# Minibinder variants against CheD

The target is the probable chemoreceptor glutamine deamidase CheD, from Pseudomonadota.

Target sequence: MNEFTNNPPRKVPIRRTDTERVQVGDLYDGVRRYYDQNMELTVVKLMTGDCYFTVEPREMLVTILGSCISVCLRDPETKIGGMNHILLPGENNLKLQKGDPGYSTRFGAFAMEELINGMLKLGASKNRMEAKVFGGGNVIESSTAIGTKNINFAKDFLIQEKIPIVSEDVGGDTARRLHFFPETGKAMIRKLKRKEDLVILEKEREYQERIKSKFEVKPDPEVELF

Starting binder sequence: MKEQLREFLEELKETLKELETYDPDNPDEDSIGGGWIPVLPIYPEIRDEDGNPIDMARVPAEGRLDEEQKEKFKRKLEEAIRKVEEMLRQ

A model of the two together, with the target as the first chain:
Amino acid sequence: MNEFTNNPPRKVPIRRTDTERVQVGDLYDGVRRYYDQNMELTVVKLMTGDCYFTVEPREMLVTILGSCISVCLRDPETKIGGMNHILLPGENNLKLQKGDPGYSTRFGAFAMEELINGMLKLGASKNRMEAKVFGGGNVIESSTAIGTKNINFAKDFLIQEKIPIVSEDVGGDTARRLHFFPETGKAMIRKLKRKEDLVILEKEREYQERIKSKFEVKPDPEVELF
Amino acid sequence: MKEQLREFLEELKETLKELETYDPDNPDEDSIGGGWIPVLPIYPEIRDEDGNPIDMARVPAEGRLDEEQKEKFKRKLEEAIRKVEEMLRQ
């Protein structure tokens, strides 16, 4: 099909399917990915539980963080990078054996390993990876423990894995919108207004109920941990 | 090491260029200084006069800089750029 048969329909037949936002939907494990013509880059939106990694230039990874945590990883040499969006479940089983880190920690570890292993499969090297950590806000005053728990998990995991945290913006009392650019490692945040916090908190609560009732939830069934 | 410093230098220069277009008297919430906060890498050698990382995240909850805050952050970026350029010449 010739994209230049007529100029008026050229916009439609240009087959720049990422332009004008014809959503291709769940191309990457249910992650929404589309081309933004104004910014001239590909936008990848991550919801809670999503993980995305790429070697492609000109991609912007976007997420919104209430008490959730996002870890952005990058190998500066290969320019491979990625991001996750983690909300730890509560401990729902106290019958763990001695030395077992607990359900919440195992859940978070799988989410981190998915991102790391995905980047390794693309050709990244773990000992070159650098991290940026965002989120863990206390969007309501009675839930400070949730954000802190997420922050502590992410930092403890990265320290144990010897992945340096080269920047962060965590804690506080507001939700954040995060833009991360894997090619350059650039990160930017916007702090959200209070009424947006309530919407975000509701979505986080719904997610926690879903993973709680599932007993053991894998963040993305299409990405294998290795 | 030098390649990571070159990337940092490019990010600093881009941030400064974007900040210079921000007008506190006619704020644009989609700009750096008007609503977006760059989260720059932390290098031990690159600090402001108080010993803090180069950081805009201490702005009010609205994320909007006034003229004095813009000028202060601009000066921090300029000093960081000079320092990184010196490190790259060594």
């Amino acid at each position: 099909m010739n994209e230049f048969t007529n100029n008026p329909p050229r916009k439609v037949p240009i087959r720049r399917t990422d332009t004008e936002r014809v959503q291709v939907g769940d191309l990457y494990d249910g992650v929404r990915r589309y081309y933004d013509q104004n910014m001239e880059l590909t936008v990848v939106k991550l919801m809670t539980g999503d993980c995305y990694f790429t070697v492609e230039p000109r991609e912007m990874l976007v997420t919104i963080l209430g008490s959730c945590i996002s870890v952005c990883l990058r190998d500066p040499e290969t320019k491979i990078g990625g991001m996750n969006h983690i909300l730890l479940p509560g401990e729902n089983n106290l019958k763990l054996q001695k030395g077992d880190p607990g359900y919440s920690t195992r859940f978070g570890a799988f989410a981190m390993e998915e991102l790391i292993n995905g980047m390794l499969k693309l050709g990244a090297s773990k000992n070159r990876m650098e991290a940026k950590v965002f989120g863990g806000g206390n969007v309501i005053e009675s839930s400070t423990a949730i954000g802190t728990k997420n922050i502590n998990f992410a930092k403890d995991f990265l320290i144990q894995e010897k992945i340096p945290i080269v920047s962060e913006d965590v804690g506080g009392d507001t939700a954040r919108r995060l833009h991360f650019f894997p090619e350059t490692g650039k990160a930017m945040i916007r702090k959200l207004k209070r009424k947006e916090d309530l919407v975000i908190l509701e979505k986080e609560r719904e997610y926690q109920e879903r993973i709680k009732s599932k007993f053991e939830v894998k963040p993305d069934p299409e990405v294998e941990l290795f | 090491m030098k390649e990571q410093l070159r990337e940092f230098l490019e990010e600093l220069k881009e941030t400064l260029k974007e900040l210079e277009t921000y007008d506190p008297d006619n704020p644009d919430e989609d700009s750096i200084g008007g609503g977006w906060i760059p989260v720059l890498p932390i290098y031990p050698e690159i600090r402001d006069e108080d010993g803090n990382p180069i950081d805009m995240a201490r702005v009010p909850a609205e994320g909007r800089l006034d003229e004095e805050q813009k000028e202060k952050f601009k000066r921090k970026l300029e000093e960081a750029i000079r320092k990184v350029e010196e490190m790259l010449r060594q």

All structures and binding effects described here are computed, not measured.

## 1. G35A

Binder Gly35 lies in a loop that just brushes target Ile189 and Arg190. Predicted binding is far weaker with alanine, and the parent stays. The variant cannot be placed reliably on the target, perhaps because the loop needs a backbone shape that favors glycine.

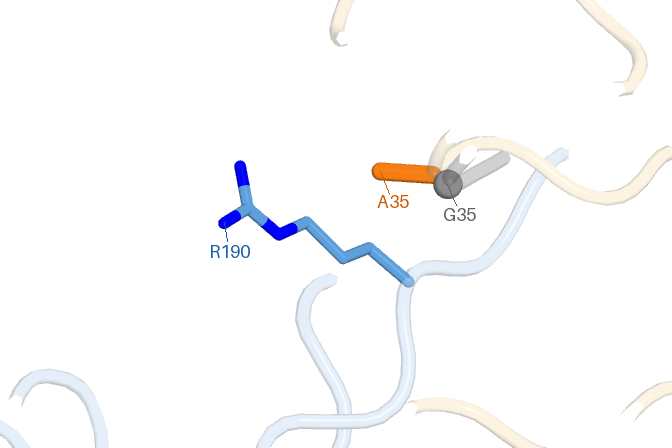
G35A near target Arg190, with the old side chain in gray, the new one in orange and target residues in blue. Here and below, any dashes link polar atoms that lie close in one sampled model; the text counts only contacts that most of the models share.

## 2. I42W and A61D

In the binder's loops, Ile42 forms a backbone hydrogen bond with target Val166, and Ala61 grazes target Lys191. Predicted affinity rises, making this variant the parent. Trp42 keeps the bond, Asp61 still only grazes Lys191, and binder Pro41 now rests against Val166. A negative charge near the lysine may help, but neither replacement can be credited separately.

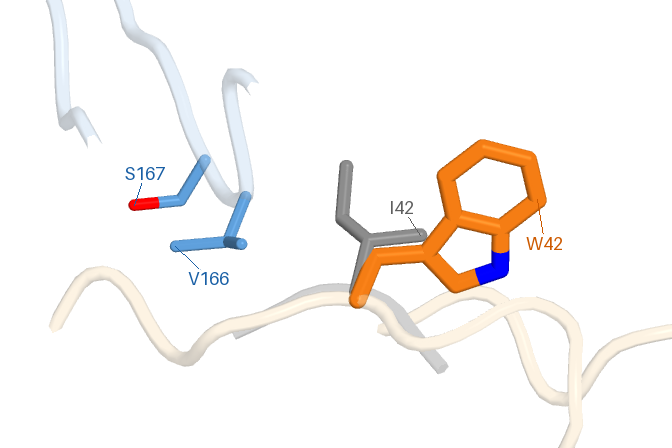
I42W beside target Val166 and Ser167.

## 3. E7Q and D61A

Glu7, in the binder's first helix, forms a salt bridge with target Arg74, while Asp61 lies at the edge of target Lys191. The variant is predicted to bind worse and is dropped.

Gln7 hydrogen-bonds to Arg74 and touches target Pro76. Binder Glu10 and Glu11 gain salt bridges, but binder Gln4 loses target Pro76 and Glu130, and binder Asp30 loses target Arg190. These losses may outweigh the gains.

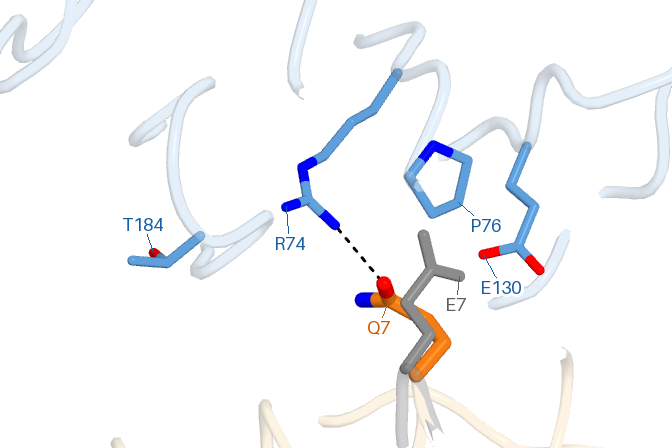
E7Q with target Arg74, Pro76, Glu130 and Thr184, the old binder overlaid on the new pose.

## 4. E7Q

Here only binder Glu7, the partner of target Arg74, is replaced. Predicted affinity falls sharply, so the parent is kept. Gln7 hydrogen-bonds to Arg74 and the backbone of target Thr184, while binder Gln4 again loses Pro76 and Glu130. Giving up the charge pair may let the helix settle less favorably in this background.

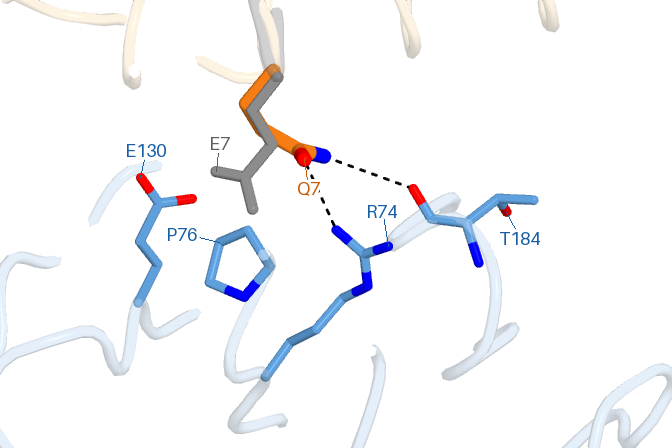
E7Q among target Arg74, Pro76, Glu130 and Thr184, with the old binder superimposed on the new pose.

## 5. E7Q and M56F

The replacement of Glu7, still paired with target Arg74, now comes with one at binder Met56, a loop residue with no lasting target contact. Predicted binding is stronger, and both carry forward.

Gln7 hydrogen-bonds to Arg74 and the backbone of Pro76, and Gln4 keeps its contacts. Binder Arg58 and Val59 gain hydrogen bonds to target Val170 and Asp169, respectively. Only M56F separates this variant from variant 4, yet Phe56 makes no steady contact either, so it may act by shaping its loop.

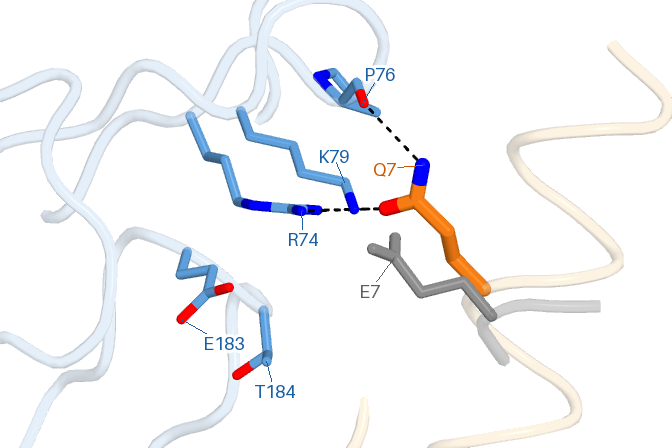
E7Q with target Arg74, Pro76, Lys79, Glu183 and Thr184.

## 6. E14D

Glu14, in the binder's first helix, forms a salt bridge with target Lys186. The replacement is predicted to be very harmful and is discarded. Asp14 has the same charge but holds no contact, probably because it is one carbon too short. Binder Glu29 and Asp30 also let go of target Arg190.

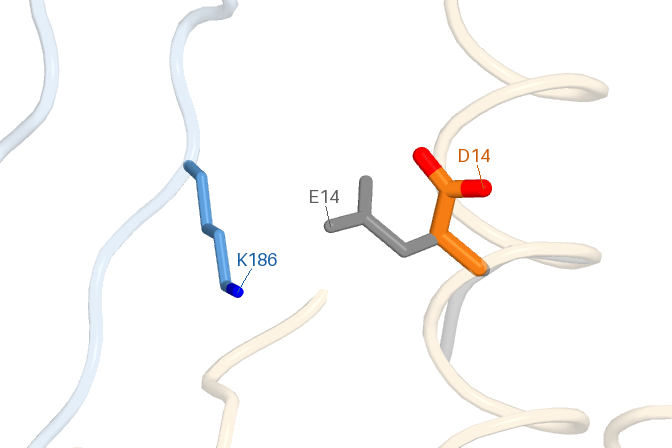
E14D beside target Lys186.

## 7. Y43F and D61G

Binder loop residue Tyr43 hydrogen-bonds to target Glu130 and lies against it and Val166. Binder Asp61 skims target Lys191. The variant is predicted to bind much worse, and the parent stands.

Neither new residue holds a contact, and the binder shifts on the target. The missing tyrosine hydroxyl is a plausible cause, though glycine could also loosen its own loop.

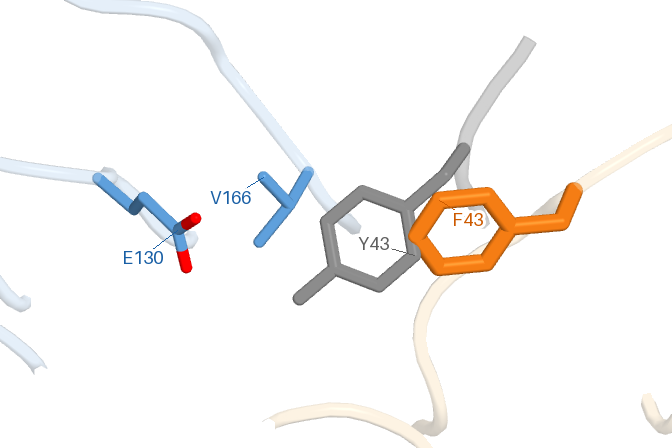
Y43F near target Glu130 and Val166.

## 8. W36L and V39Y

Binder Trp36 spreads over target Arg177, His179, Met188, Ile189 and Arg190. In the same loop, Val39 touches target Phe134 and Ile189 and forms a backbone hydrogen bond with Ala187. Predicted affinity falls steeply, and the pair is dropped.

No dependable complex emerges. Leucine may cover too little of the tryptophan's site, tyrosine may crowd the valine's, or both.

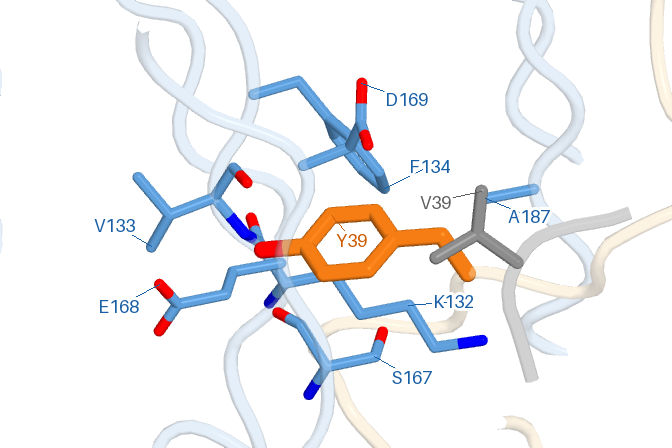
V39Y overlaid on the parent's pose, with target Lys132, Val133, Phe134, Ser167, Glu168, Asp169 and Ala187.

## 9. W42I

Binder Trp42, which bonds to target Val166 through the backbone, returns to isoleucine. The reversal is predicted to be helpful and gives the new parent.

The bond persists, and binder Val39 gains a backbone hydrogen bond to target Lys132, while Arg58 loses its bond to Val170. Isoleucine may suit the local backbone better. This hints that the gain in variant 2 owed more to A61D, although the background has since changed.

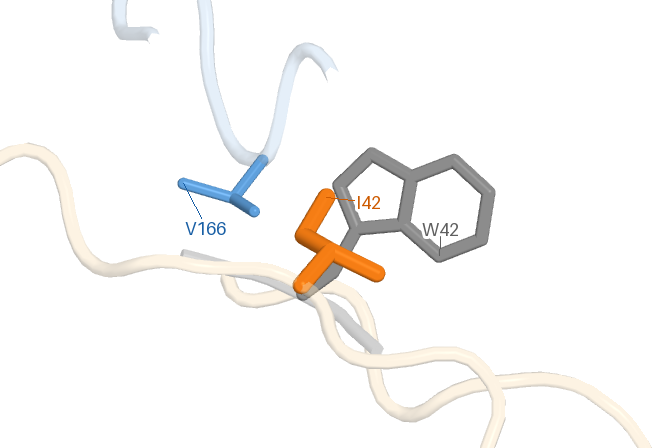
W42I beside target Val166.

## 10. I32M

Binder loop residue Ile32 rests against target Met188. With methionine, predicted binding is weaker, so Ile32 stays. Met32 makes no stable contact, and Glu29 and Asp30 lose Arg190 as other loop contacts form. The stiffer, branched isoleucine may hold this stretch in place better.

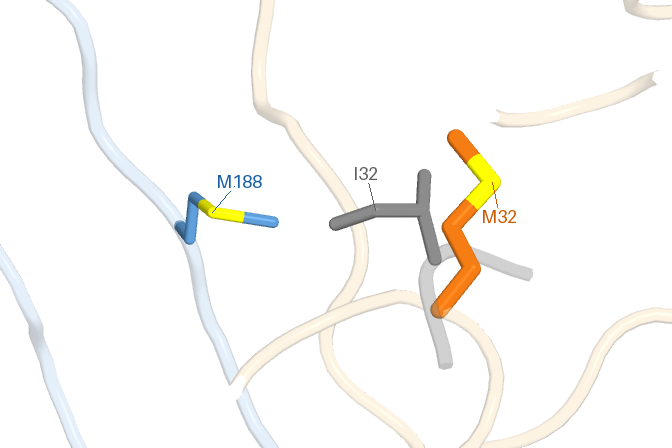
I32M near target Met188.

## 11. E29P

The backbone of binder loop residue Glu29 hydrogen-bonds to target Arg190. Predicted affinity falls, leaving the parent unchanged. Pro29 hardly reaches Arg190, and neighboring Asp30 loses its salt bridge there. Proline's ring probably restricts the backbone shape that presents both residues to the arginine.

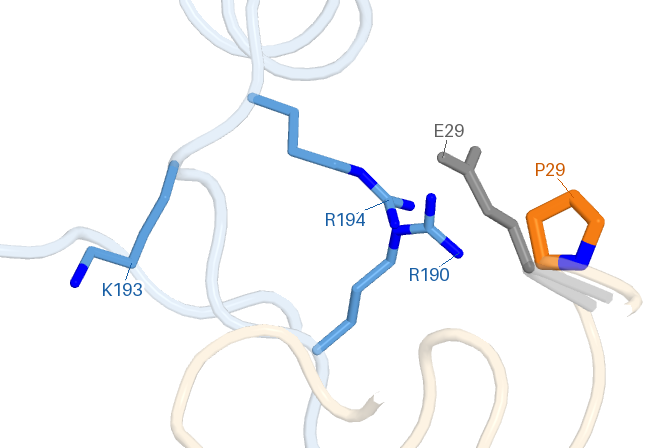
E29P with target Arg190, Lys193 and Arg194.

## 12. W36T and P41D

Binder Trp36 covers the target patch around Arg177, His179 and Met188, and Pro41, further along the loop, leans on target Val166. The pair is predicted to be severely harmful and is not kept.

The binder's placement becomes uncertain. Threonine offers far less surface than tryptophan, and aspartate would put a charge against a nonpolar residue, so either could be responsible.

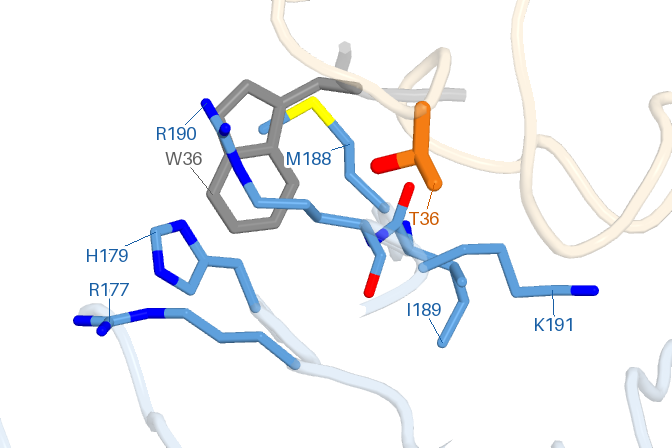
W36T laid onto the parent's pose, with target Arg177, His179, Met188, Ile189, Arg190 and Lys191.

## 13. Q7R and G35M

Binder Gln7 hydrogen-bonds to target Arg74 and Pro76, while Gly35 lightly contacts target Ile189 and Arg190. Predicted binding is much weaker, and the parent is retained.

Arg7 touches Pro76 but makes neither hydrogen bond, and its charge may be repelled by Arg74. Met35 lies against Arg190, which Glu29 and Asp30 release. A preference for glycine would fit variant 1 too, but the two effects are not separated here.

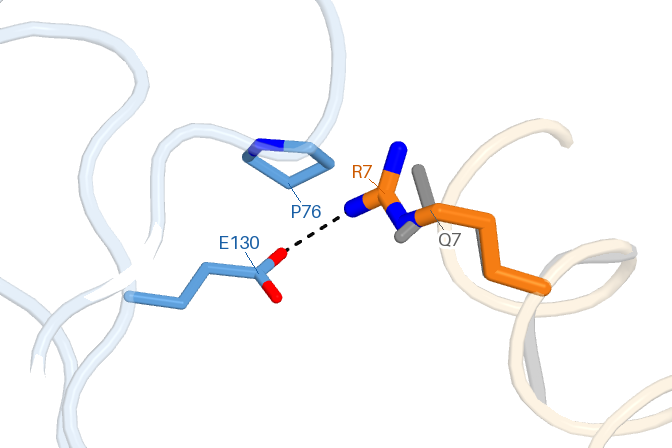
Q7R with target Pro76 and Glu130, the old binder overlaid on the new pose.

## 14. E14N and I37V

Binder Glu14 pairs with target Lys186, and loop residue Ile37 forms a backbone hydrogen bond with target Ile189. This variant is predicted to bind far worse and is set aside.

Val37 keeps the backbone bond, but the shorter, neutral Asn14 loses the lysine. That echoes variant 6, although the smaller side chain at 37 may also contribute.

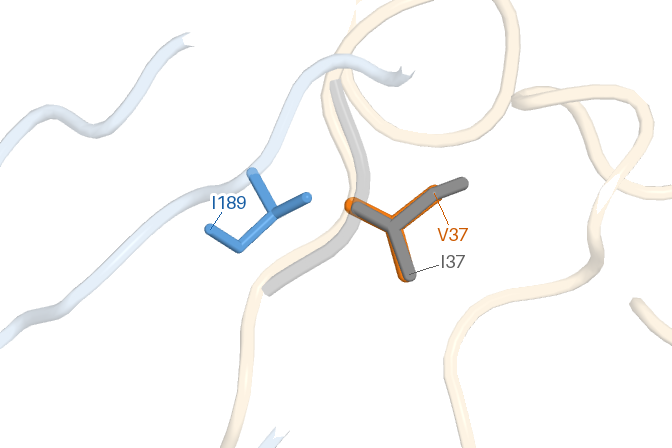
I37V beside target Ile189.

## 15. I37A

Binder Ile37, backbone-bonded to target Ile189, is now replaced alone. Predicted affinity falls a long way, so isoleucine remains. No reliable binding position is found. Alanine could make the same bond, which suggests that a larger, branched side chain helps hold the loop extended along the target strand.

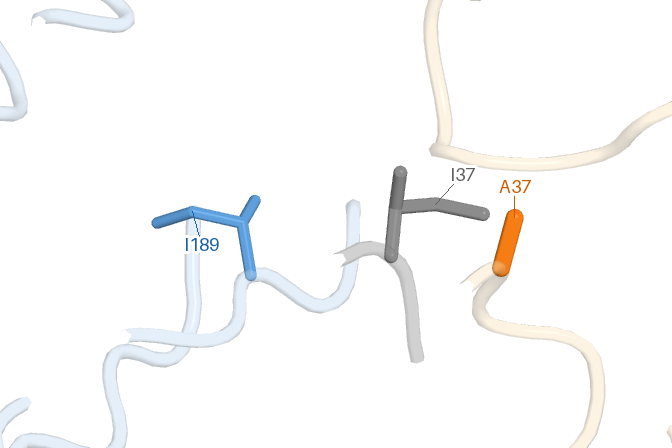
I37A superimposed on the parent's pose, next to target Ile189.

## 16. E18D

Glu18, one helical turn beyond binder Glu14, also forms a salt bridge with target Lys186. The replacement is predicted to be harmless, with binding about the same, and the parent is kept. Asp18 has no lasting contact, so this bridge appears dispensable, perhaps because Glu14 already engages the lysine.

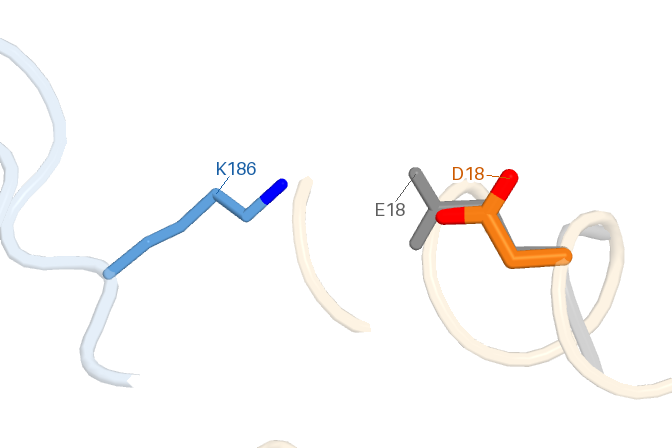
E18D near target Lys186.

## The final design

Variant 9 is the best overall, differing from the start by E7Q, M56F and A61D. It is predicted to bind far better than the starting design, and its interface is modelled with confidence.

Final binder sequence: MKEQLRQFLEELKETLKELETYDPDNPDEDSIGGGWIPVLPIYPEIRDEDGNPIDFARVPDEGRLDEEQKEKFKRKLEEAIRKVEEMLRQ

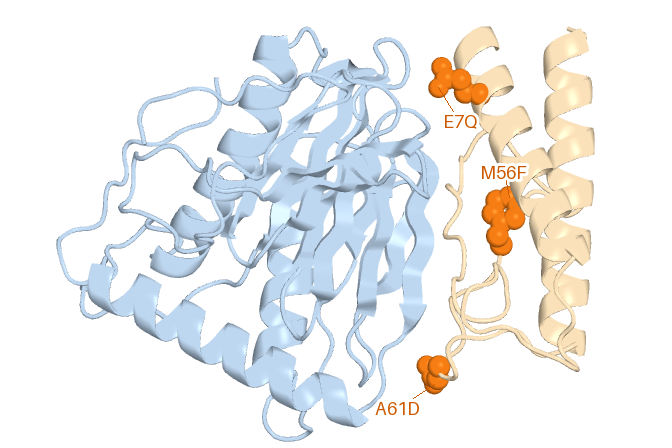
The final complex, with the target in pale blue, the binder in pale orange and side chains that differ from the start as orange spheres.

## What the target wants

The predictions favor a binder loop that makes backbone hydrogen bonds from Ile37, Val39 and Ile42 to target Ile189, Ala187 and Val166. Isoleucine is preferred at 32, 37 and 42, and glycine at 35. Broad aromatic Trp36, compact nonpolar Val39 and Pro41, and hydroxyl-bearing Tyr43 also look worth keeping, though each was replaced only as part of a pair.

Target Lys186 favors the reach and charge of glutamate at binder position 14, while 18 tolerates aspartate. Target Arg190 is served by the Glu29 backbone and acidic Asp30. Neutral Gln7 suits target Arg74 when Phe56 accompanies it, and Asp61 is retained near target Lys191.

The predictions argue against shortening residue 14 or 37, adding a side chain at 35, or placing proline at 29 or methionine at 32. Shrinking Trp36 and putting a positive charge at 7 also look risky, on the weaker evidence of paired replacements.